# A nanobody interface with the molybdopterin synthase sulfur carrier subunit

A loop arginine, surrounded by residues of the nanobody's CDR3, marks the modelled binding site on this target, the molybdopterin synthase sulfur carrier subunit from the Terrabacteria group. Nearby, strands bearing aromatic and aliphatic side chains face CDR2.

Target sequence: MATVLLPGSLLALFPGVGRRHEIEGDTVAAVLVELDRSVPGIRDRLVEAGPRLRPHINVFVDGEPANLATAVPPSAVIHVLPAVSGGR

Starting nanobody (VHH): QLQLVESGGGLVQPGGSLRLSCEASGFTVSSYPMGWYRQAPGKQRELVAYIFTKGYTFYADSVKGRFTISRDNAKNTVYLQMNSLRPEDTAIYYCAKDDEEADYDDYLYWGKGTPVTVSS

This is the structural model for those sequences.
């Protein structure tokens, strides 16, 4: 089970949703599918047709750059960093 | 009692260089991801550079090859070396601590900011 850390700009679009999510998945793609089950609509903000991550969305698995095919080890920490920081 | 104090900003001509410093107290900079953000007038605050606890770095496309984030753990300080500065780099630059344990949208702890103006 991986920990997904969402950025403030994304959280502003989903009121009441927390920053930290414990999600099952063997790849970034699988994790984002499972995250969408908990937060309906969030995957569409991160992934575009292809499928691929949207151009201004940056994902890191344990601090290393990742794409949708990147493997997610057990207990991995996944950061989602957009180019623009959300306000408070 | 966390504190981040940025310094090193100022007025510089295009093509010049500045080094920003962010001195932290109340926590160890190597224990958390740290970032530099900037905000130009009328714009949203944007990520410029980010350093993970393991030392991997990330840069916005607009600054790649010109800016370098680093840290000095003995001084508990994060730096932003800014080279080949352009007028569009003009902004207030903020240091931030990423509190990975926070479960709320206010997970970044911000410094006070240091203004940078790139102008003839």
């Amino acid at each position: 089970m991986a920990t997904v850390l969402l950025p403030g700009s994304l959280l502003a679009l989903f009121p009441g949703v927390g920053r930290r999510h414990e999600i099952e998945g063997d790849t970034v793609a699988a994790v984002l599918v499972e995250l969408d089950r908990s937060v309906p609509g969030i995957r569409d903000r991160l992934v575009e047709a292809g499928p691929r991550l949207r151009p201004h969305i940056n994902v890191f698995v344990d601090g290393e750059p990742a794409n949708l095919a990147t493997a997610v080890p057990p207990s991995a920490v996944i950061h989602v960093l957009p180019a623009v920081s959300g306000g408070r | 009692q966390l504190q981040l104090v940025e310094s090193g900003g100022g007025l510089v001509q295009p093509g010049g260089s500045l080094r920003l410093s962010c001195e932290a107290s109340g926590f160890t900079v190597s224990s958390y991801p740290m970032g530099w953000y900037r905000q130009a007038p009328g714009k949203q605050r944007e990520l410029v550079a980010y350093i993970f606890t393991k030392g991997y770095t990330f840069y916005a496309d607009s600054v790649k090859g010109r800016f370098t984030i680093s840290r000095d753990n003995a001084k508990n300080t994060v730096y932003l070396q800014m080279n080949s500065l352009r007028p569009e780099d003009t902004a207030i630059y903020y240091c931030a601590k990423d509190d990975e344990e926070a479960d709320y949208d206010d997970y970044l702890y911000w410094g006070k900011g240091t203004p940078v103006t790139v102008s003839s």

Numbering is sequential along each chain and follows no antibody scheme. The arginine is target R19, which initially forms a salt bridge with binder D98, while the strands present target F60, H79 and L81. All structures and binding effects described here come from computational prediction, and none is measured. Each step is compared with the parent, the best design up to that point.

## CDR2 and CDR3 across the target's strands

Step 1 combines Y56R with D105L, and predicted binding is essentially unchanged. In CDR2, the arginine gives up the tyrosine's contact with target G63, keeps P65 and forms a salt bridge with E64. In CDR3, the leucine reaches target G8 as well as L11. These new contacts bring no net benefit, and the starting design remains the parent.

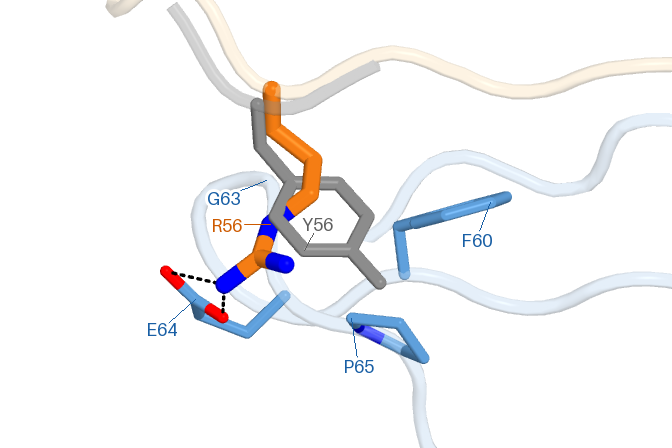
Y56R beside target F60, G63, E64 and P65, with the old side chain gray, the new one orange and target residues blue. Dashes in these pictures mark polar contacts in a single prediction; the text counts only contacts that most of the models share.

With F52I and A102F, step 2 is predicted to bind far more weakly. The parent's F52 in CDR2 rests against target F60, G63 and H79, whereas its A102 in CDR3 only grazes target R19 and R20. The variant cannot be placed reliably and is discarded. Losing an aromatic face at 52 or adding bulk at 102 could be responsible.

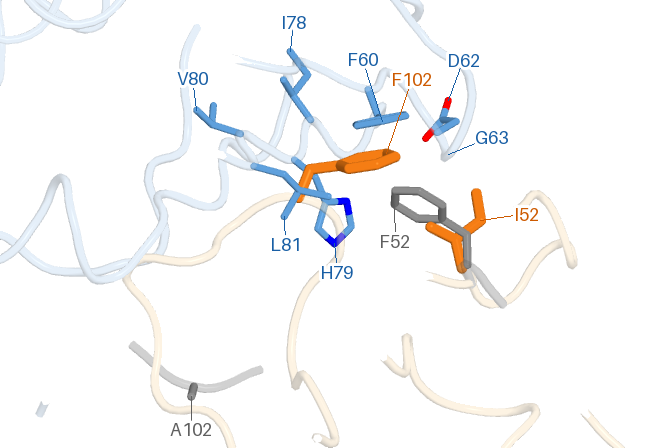
F52I and A102F laid onto the parent's pose, with target F60, G63, H79 and L81.

Step 3, F52N with E100I, gives much lower predicted affinity and is also dropped. A small polar amide replaces the ring at 52, and CDR3 loses a glutamate that lies against target L5 and hydrogen-bonds to H79. No dependable pose emerges, so any explanation rests on the parent's contacts alone.

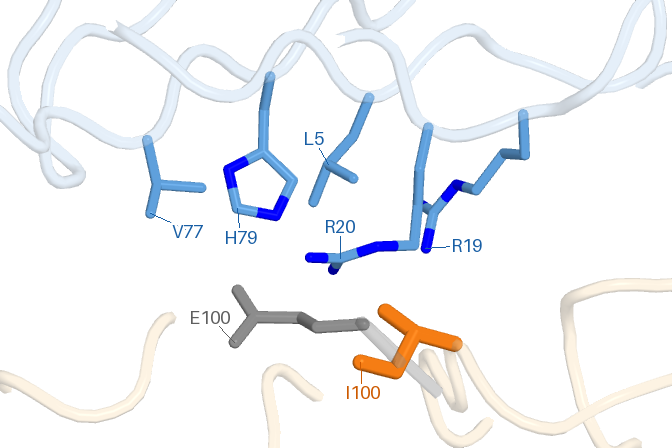
E100I laid onto the parent's pose, near target L5, R19, R20, V77 and H79.

In step 4, Y50I and A102V together are expected to enhance affinity. The CDR2 isoleucine contacts target L81, as the tyrosine does, and the valine only brushes target R20. The pose shifts, however: binder K54 gains a salt bridge to target E64, and binder F58 reaches target P82. Some contacts lapse, including the hydrogen bond from binder E100 to target H79. A smaller aliphatic residue at 50 may let CDR2 settle more favorably, although neither substitution is tested alone. Both are carried forward.

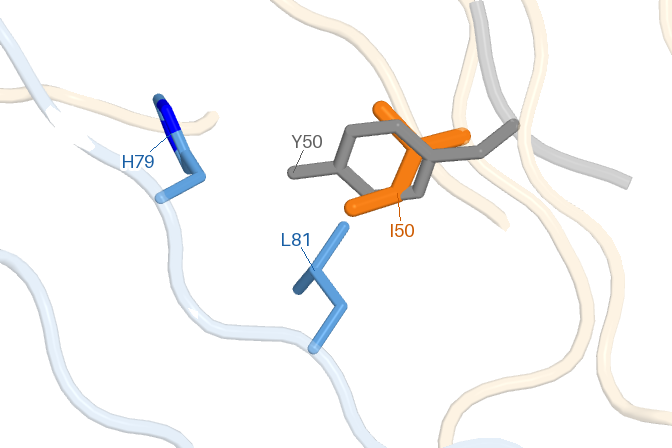
Y50I with target H79 and L81.

## CDR3 along the arginine loop

Step 5 introduces D103Q and Y107D in CDR3, and predicted binding is stronger. The glutamine forfeits the aspartate's salt bridge to target R20, but lies against G18 and R20, hydrogen-bonds to the R20 backbone and pairs its own main chain with that of R19. Binder E101 now bridges to target R20, and the backbone of binder D99 bonds to target R19. Neither residue at 107 holds a steady contact. A neutral amide, able to donate and accept hydrogen bonds, plausibly suits this stretch of target backbone. The variant becomes the parent.

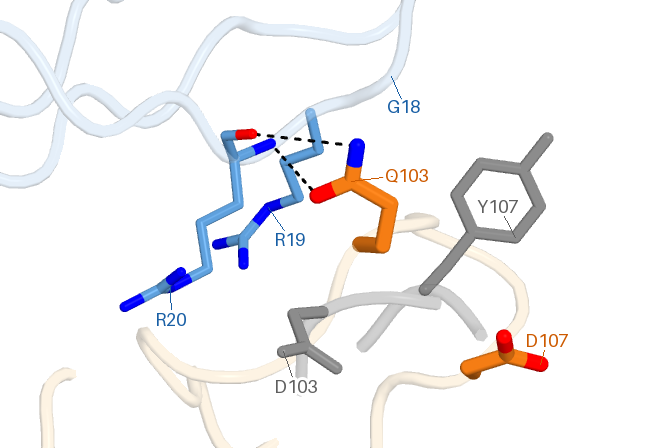
D103Q and Y107D with target G18, R19 and R20.

For Y56F with E100D in step 6, predicted affinity is lower, and the parent stands. The phenylalanine preserves contact with target E64 and P65. The shorter aspartate, by contrast, loses the glutamate's contact with target V77 and its backbone hydrogen bond to R20, and binder Q103 also loosens from the loop. This pattern points toward position 100 without isolating it.

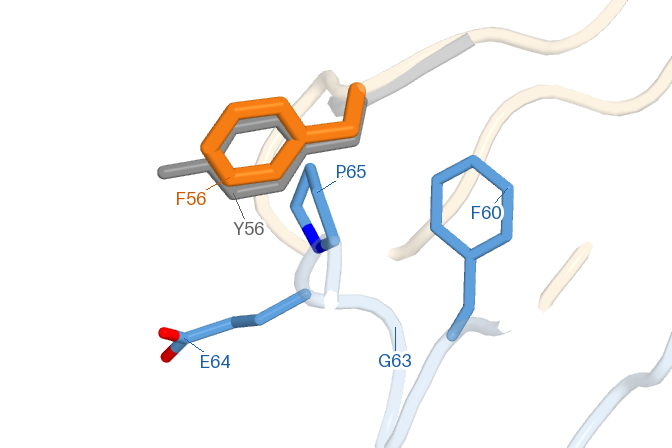
Y56F near target F60, G63, E64 and P65.

Step 7 carries E101R and D106E, both in CDR3, and is predicted to bind more tightly. The salt bridge from position 101 to target R20 disappears, leaving the new arginine in marginal contact, and neither acid at 106 engages the target consistently. The contacts do not explain the gain. Both substitutions enter the parent.

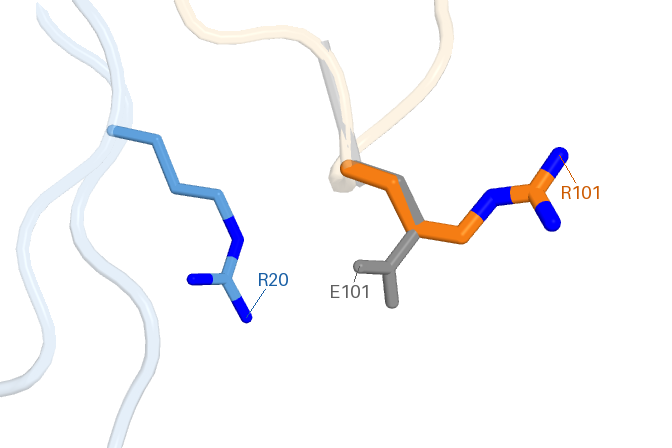
E101R beside target R20.

Q103D and D107S, in step 8, are expected to reduce affinity sharply. Restoring aspartate removes the glutamine's hydrogen bonds to the target loop, and the backbones of binder D99 and V102 also release target R19. Position 107 again has no lasting contact. The result suggests that Q103 helps organize the neighboring CDR3 backbone, and the parent is retained.

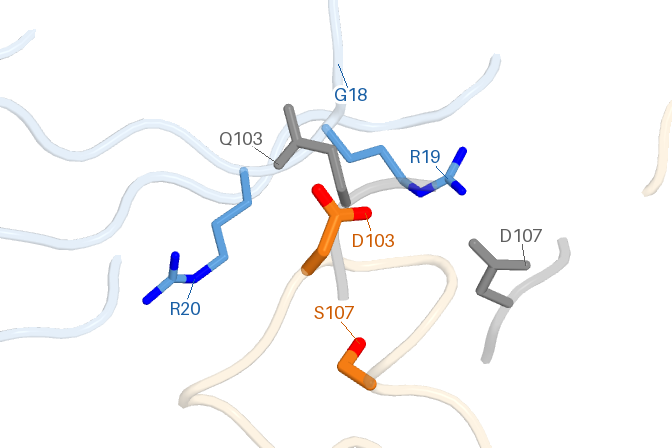
Q103D and D107S with target G18, R19 and R20.

Step 9 pairs D98W with E100M, and predicted binding is far weaker. In the parent, D98 forms a salt bridge with target R19 and a hydrogen bond with H79, while binder E100 contacts target R20 and V77. Hydrophobic replacements probably suit this basic patch poorly, although the variant yields no trustworthy pose to inspect. Neither is kept.

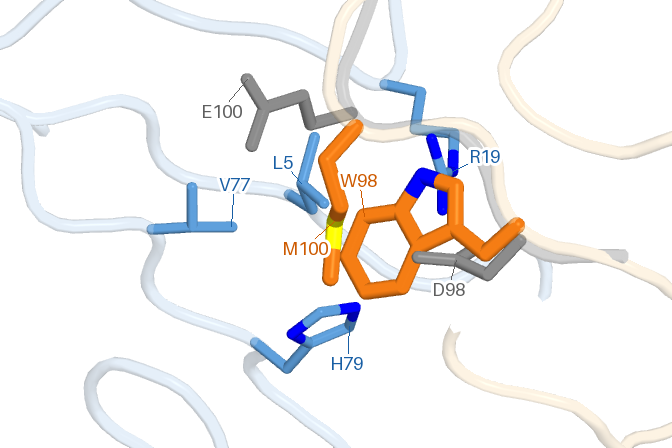
D98W and E100M laid onto the parent's pose, with target L5, R19, V77 and H79.

The CDR3 substitutions D105S and L108K lower predicted affinity in step 10 and are set aside. The aspartate bridges to target R19 and bonds to the backbone of G8, and the serine does neither. The leucine skims target R19, whereas the lysine finds no stable partner. Removing an acid and adding a base near this arginine may also explain why binder D99 and V102 lose their bonds to it.

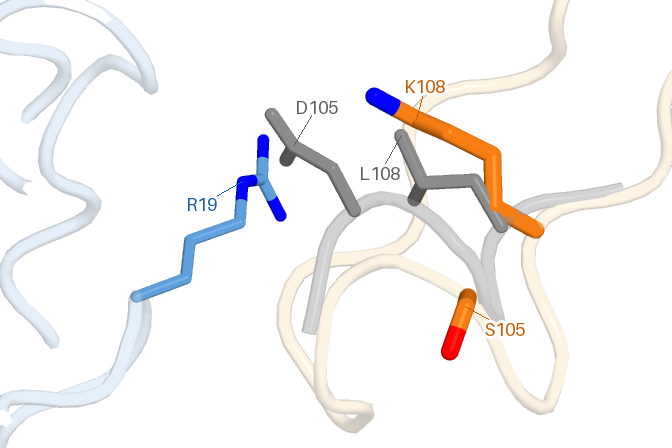
D105S and L108K near target R19, with the parent laid onto the new pose.

## The CDR2 surface and the adjoining CDR3 contacts

In step 11, the variant with F58Y and Q103E is predicted to bind more weakly. The CDR2 tyrosine adds a hydrogen bond to the backbone of target P82 but loses contact with A83. The glutamate keeps only the main-chain pairing with target R19, perhaps because a carboxylate cannot donate a hydrogen bond as the amide can. The parent is unchanged.

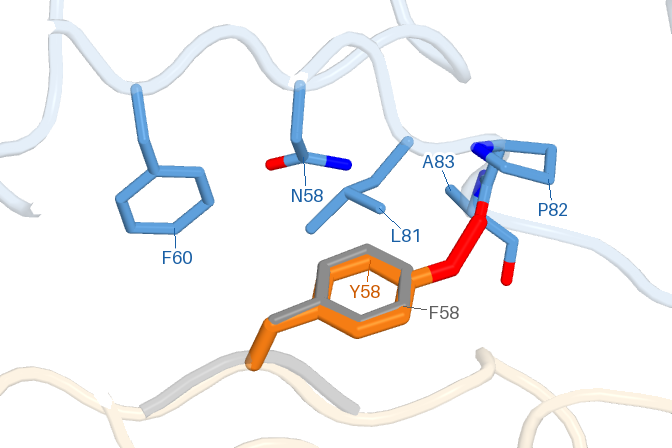
F58Y among target N58, F60, L81, P82 and A83.

Step 12 makes the substitutions K54H and V102W, and predicted affinity falls steeply. The histidine in CDR2 retains a hydrogen bond to the backbone of target D62 but, being shorter and mostly neutral, lacks the lysine's salt bridge to E64. The tryptophan loses the valine's backbone bond to target R19 and gains little contact for its size. Either loss could matter, and the pair is rejected.

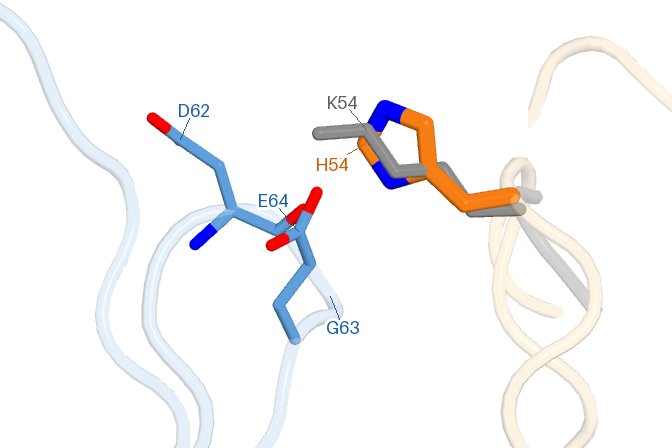
K54H beside target D62, G63 and E64.

F52I with E100Y, in step 13, leaves predicted binding much weaker and is not adopted. The parent's F52 now touches target L81 as well as F60, G63 and H79, and its E100 lies against target V77. The variant has no reliable placement. Every replacement of F52 shares this result, which suggests that the ring is an anchor, though each comes with a CDR3 substitution.

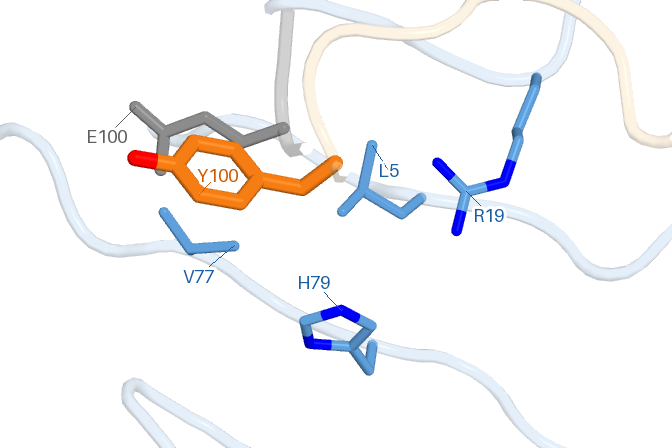
E100Y laid onto the parent's pose, near target L5, R19, V77 and H79.

Step 14, F58T and Y59F in CDR2, is expected to reduce affinity. The threonine hydrogen-bonds to target N58 and still meets F60, but no longer covers L81, P82 and A83. Position 59 stays peripheral, and the binder's framework residue D61 loses its main-chain bond to target A83. The new polar contact apparently cannot replace the ring's broad packing, so the parent stays.

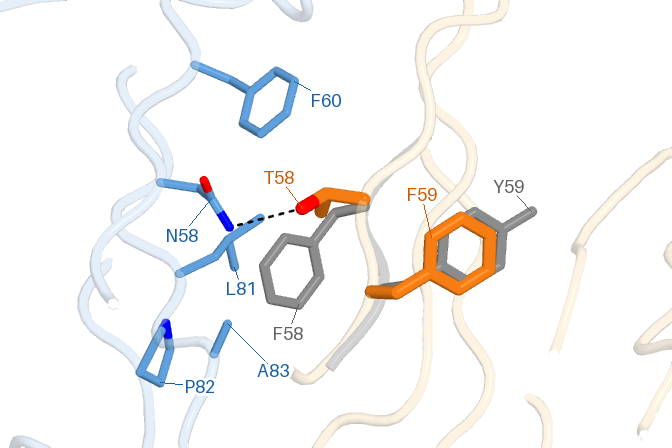
F58T and Y59F with target N58, F60, L81, P82 and A83.

When F58Y accompanies E100G in step 15, predicted affinity is far lower. The tyrosine again bonds to the backbone of target P82, but here leaves N58, F60 and A83. The glycine keeps the backbone bond to target R20 while losing V77, and may make CDR3 too flexible. New contacts from binder R101 to target D62 and V77 do not compensate, and the variant is dropped.

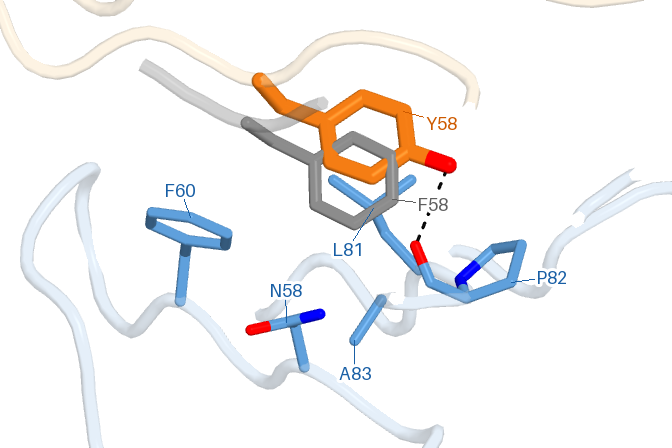
F58Y in the step 15 variant, with target N58, F60, L81, P82 and A83.

Step 16 combines Y56G and R101D, giving weaker predicted binding. Glycine removes the ring that rests on target E64 and P65, while position 101 remains at the fringe of target R20. Binder F52 and K54 also lose contacts, which suggests that Y56 supports its CDR2 neighbors. Neither substitution is retained.

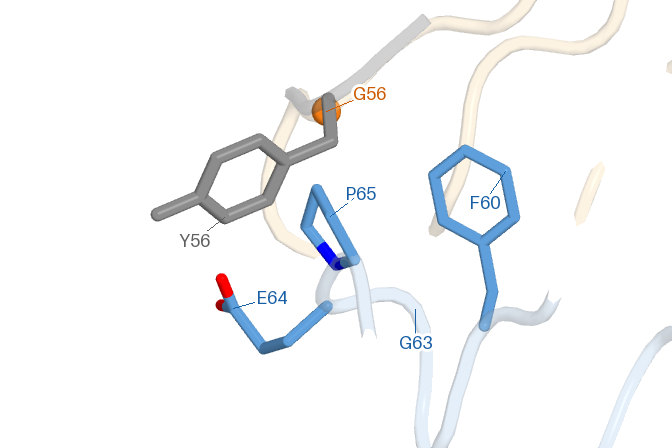
Y56G near target F60, G63, E64 and P65.

## The whole interface

The best design is that of step 7, which carries Y50I, E101R, A102V, D103Q, D106E and Y107D. It is predicted to bind far more tightly than the starting nanobody, and its interface is modelled with confidence.

Final sequence: QLQLVESGGGLVQPGGSLRLSCEASGFTVSSYPMGWYRQAPGKQRELVAIIFTKGYTFYADSVKGRFTISRDNAKNTVYLQMNSLRPEDTAIYYCAKDDERVQYDEDLYWGKGTPVTVSS

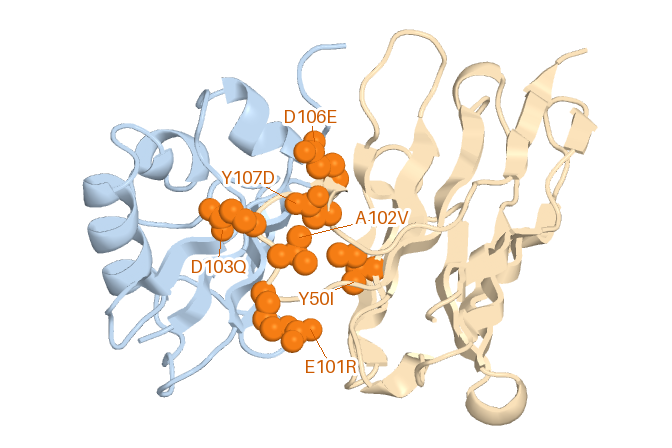
The final complex, with the target pale blue, the binder pale orange and side chains that differ from the start as orange spheres.

Because the substitutions come in pairs, preferences at single positions are inferences. In CDR2, the predictions favor phenylalanines at 52 and 58 over target F60 and L81, with a compact aliphatic residue at 50. A lysine at 54 complements target E64, and an aromatic ring at 56 covers target P65, although arginine appears tolerated there in the starting design.

In CDR3, they favor aspartates at 98 and 105 around target R19, a glutamate at 100 long enough to reach target V77, and a modest valine at 102 beside a neutral glutamine at 103, both bonding to the target loop. They disfavor removing or hydroxylating the ring at 58, replacing F52 or E100, glycine at 56, large aromatics at 102, acids at 103, and loss of the carboxylates that pair with target R19.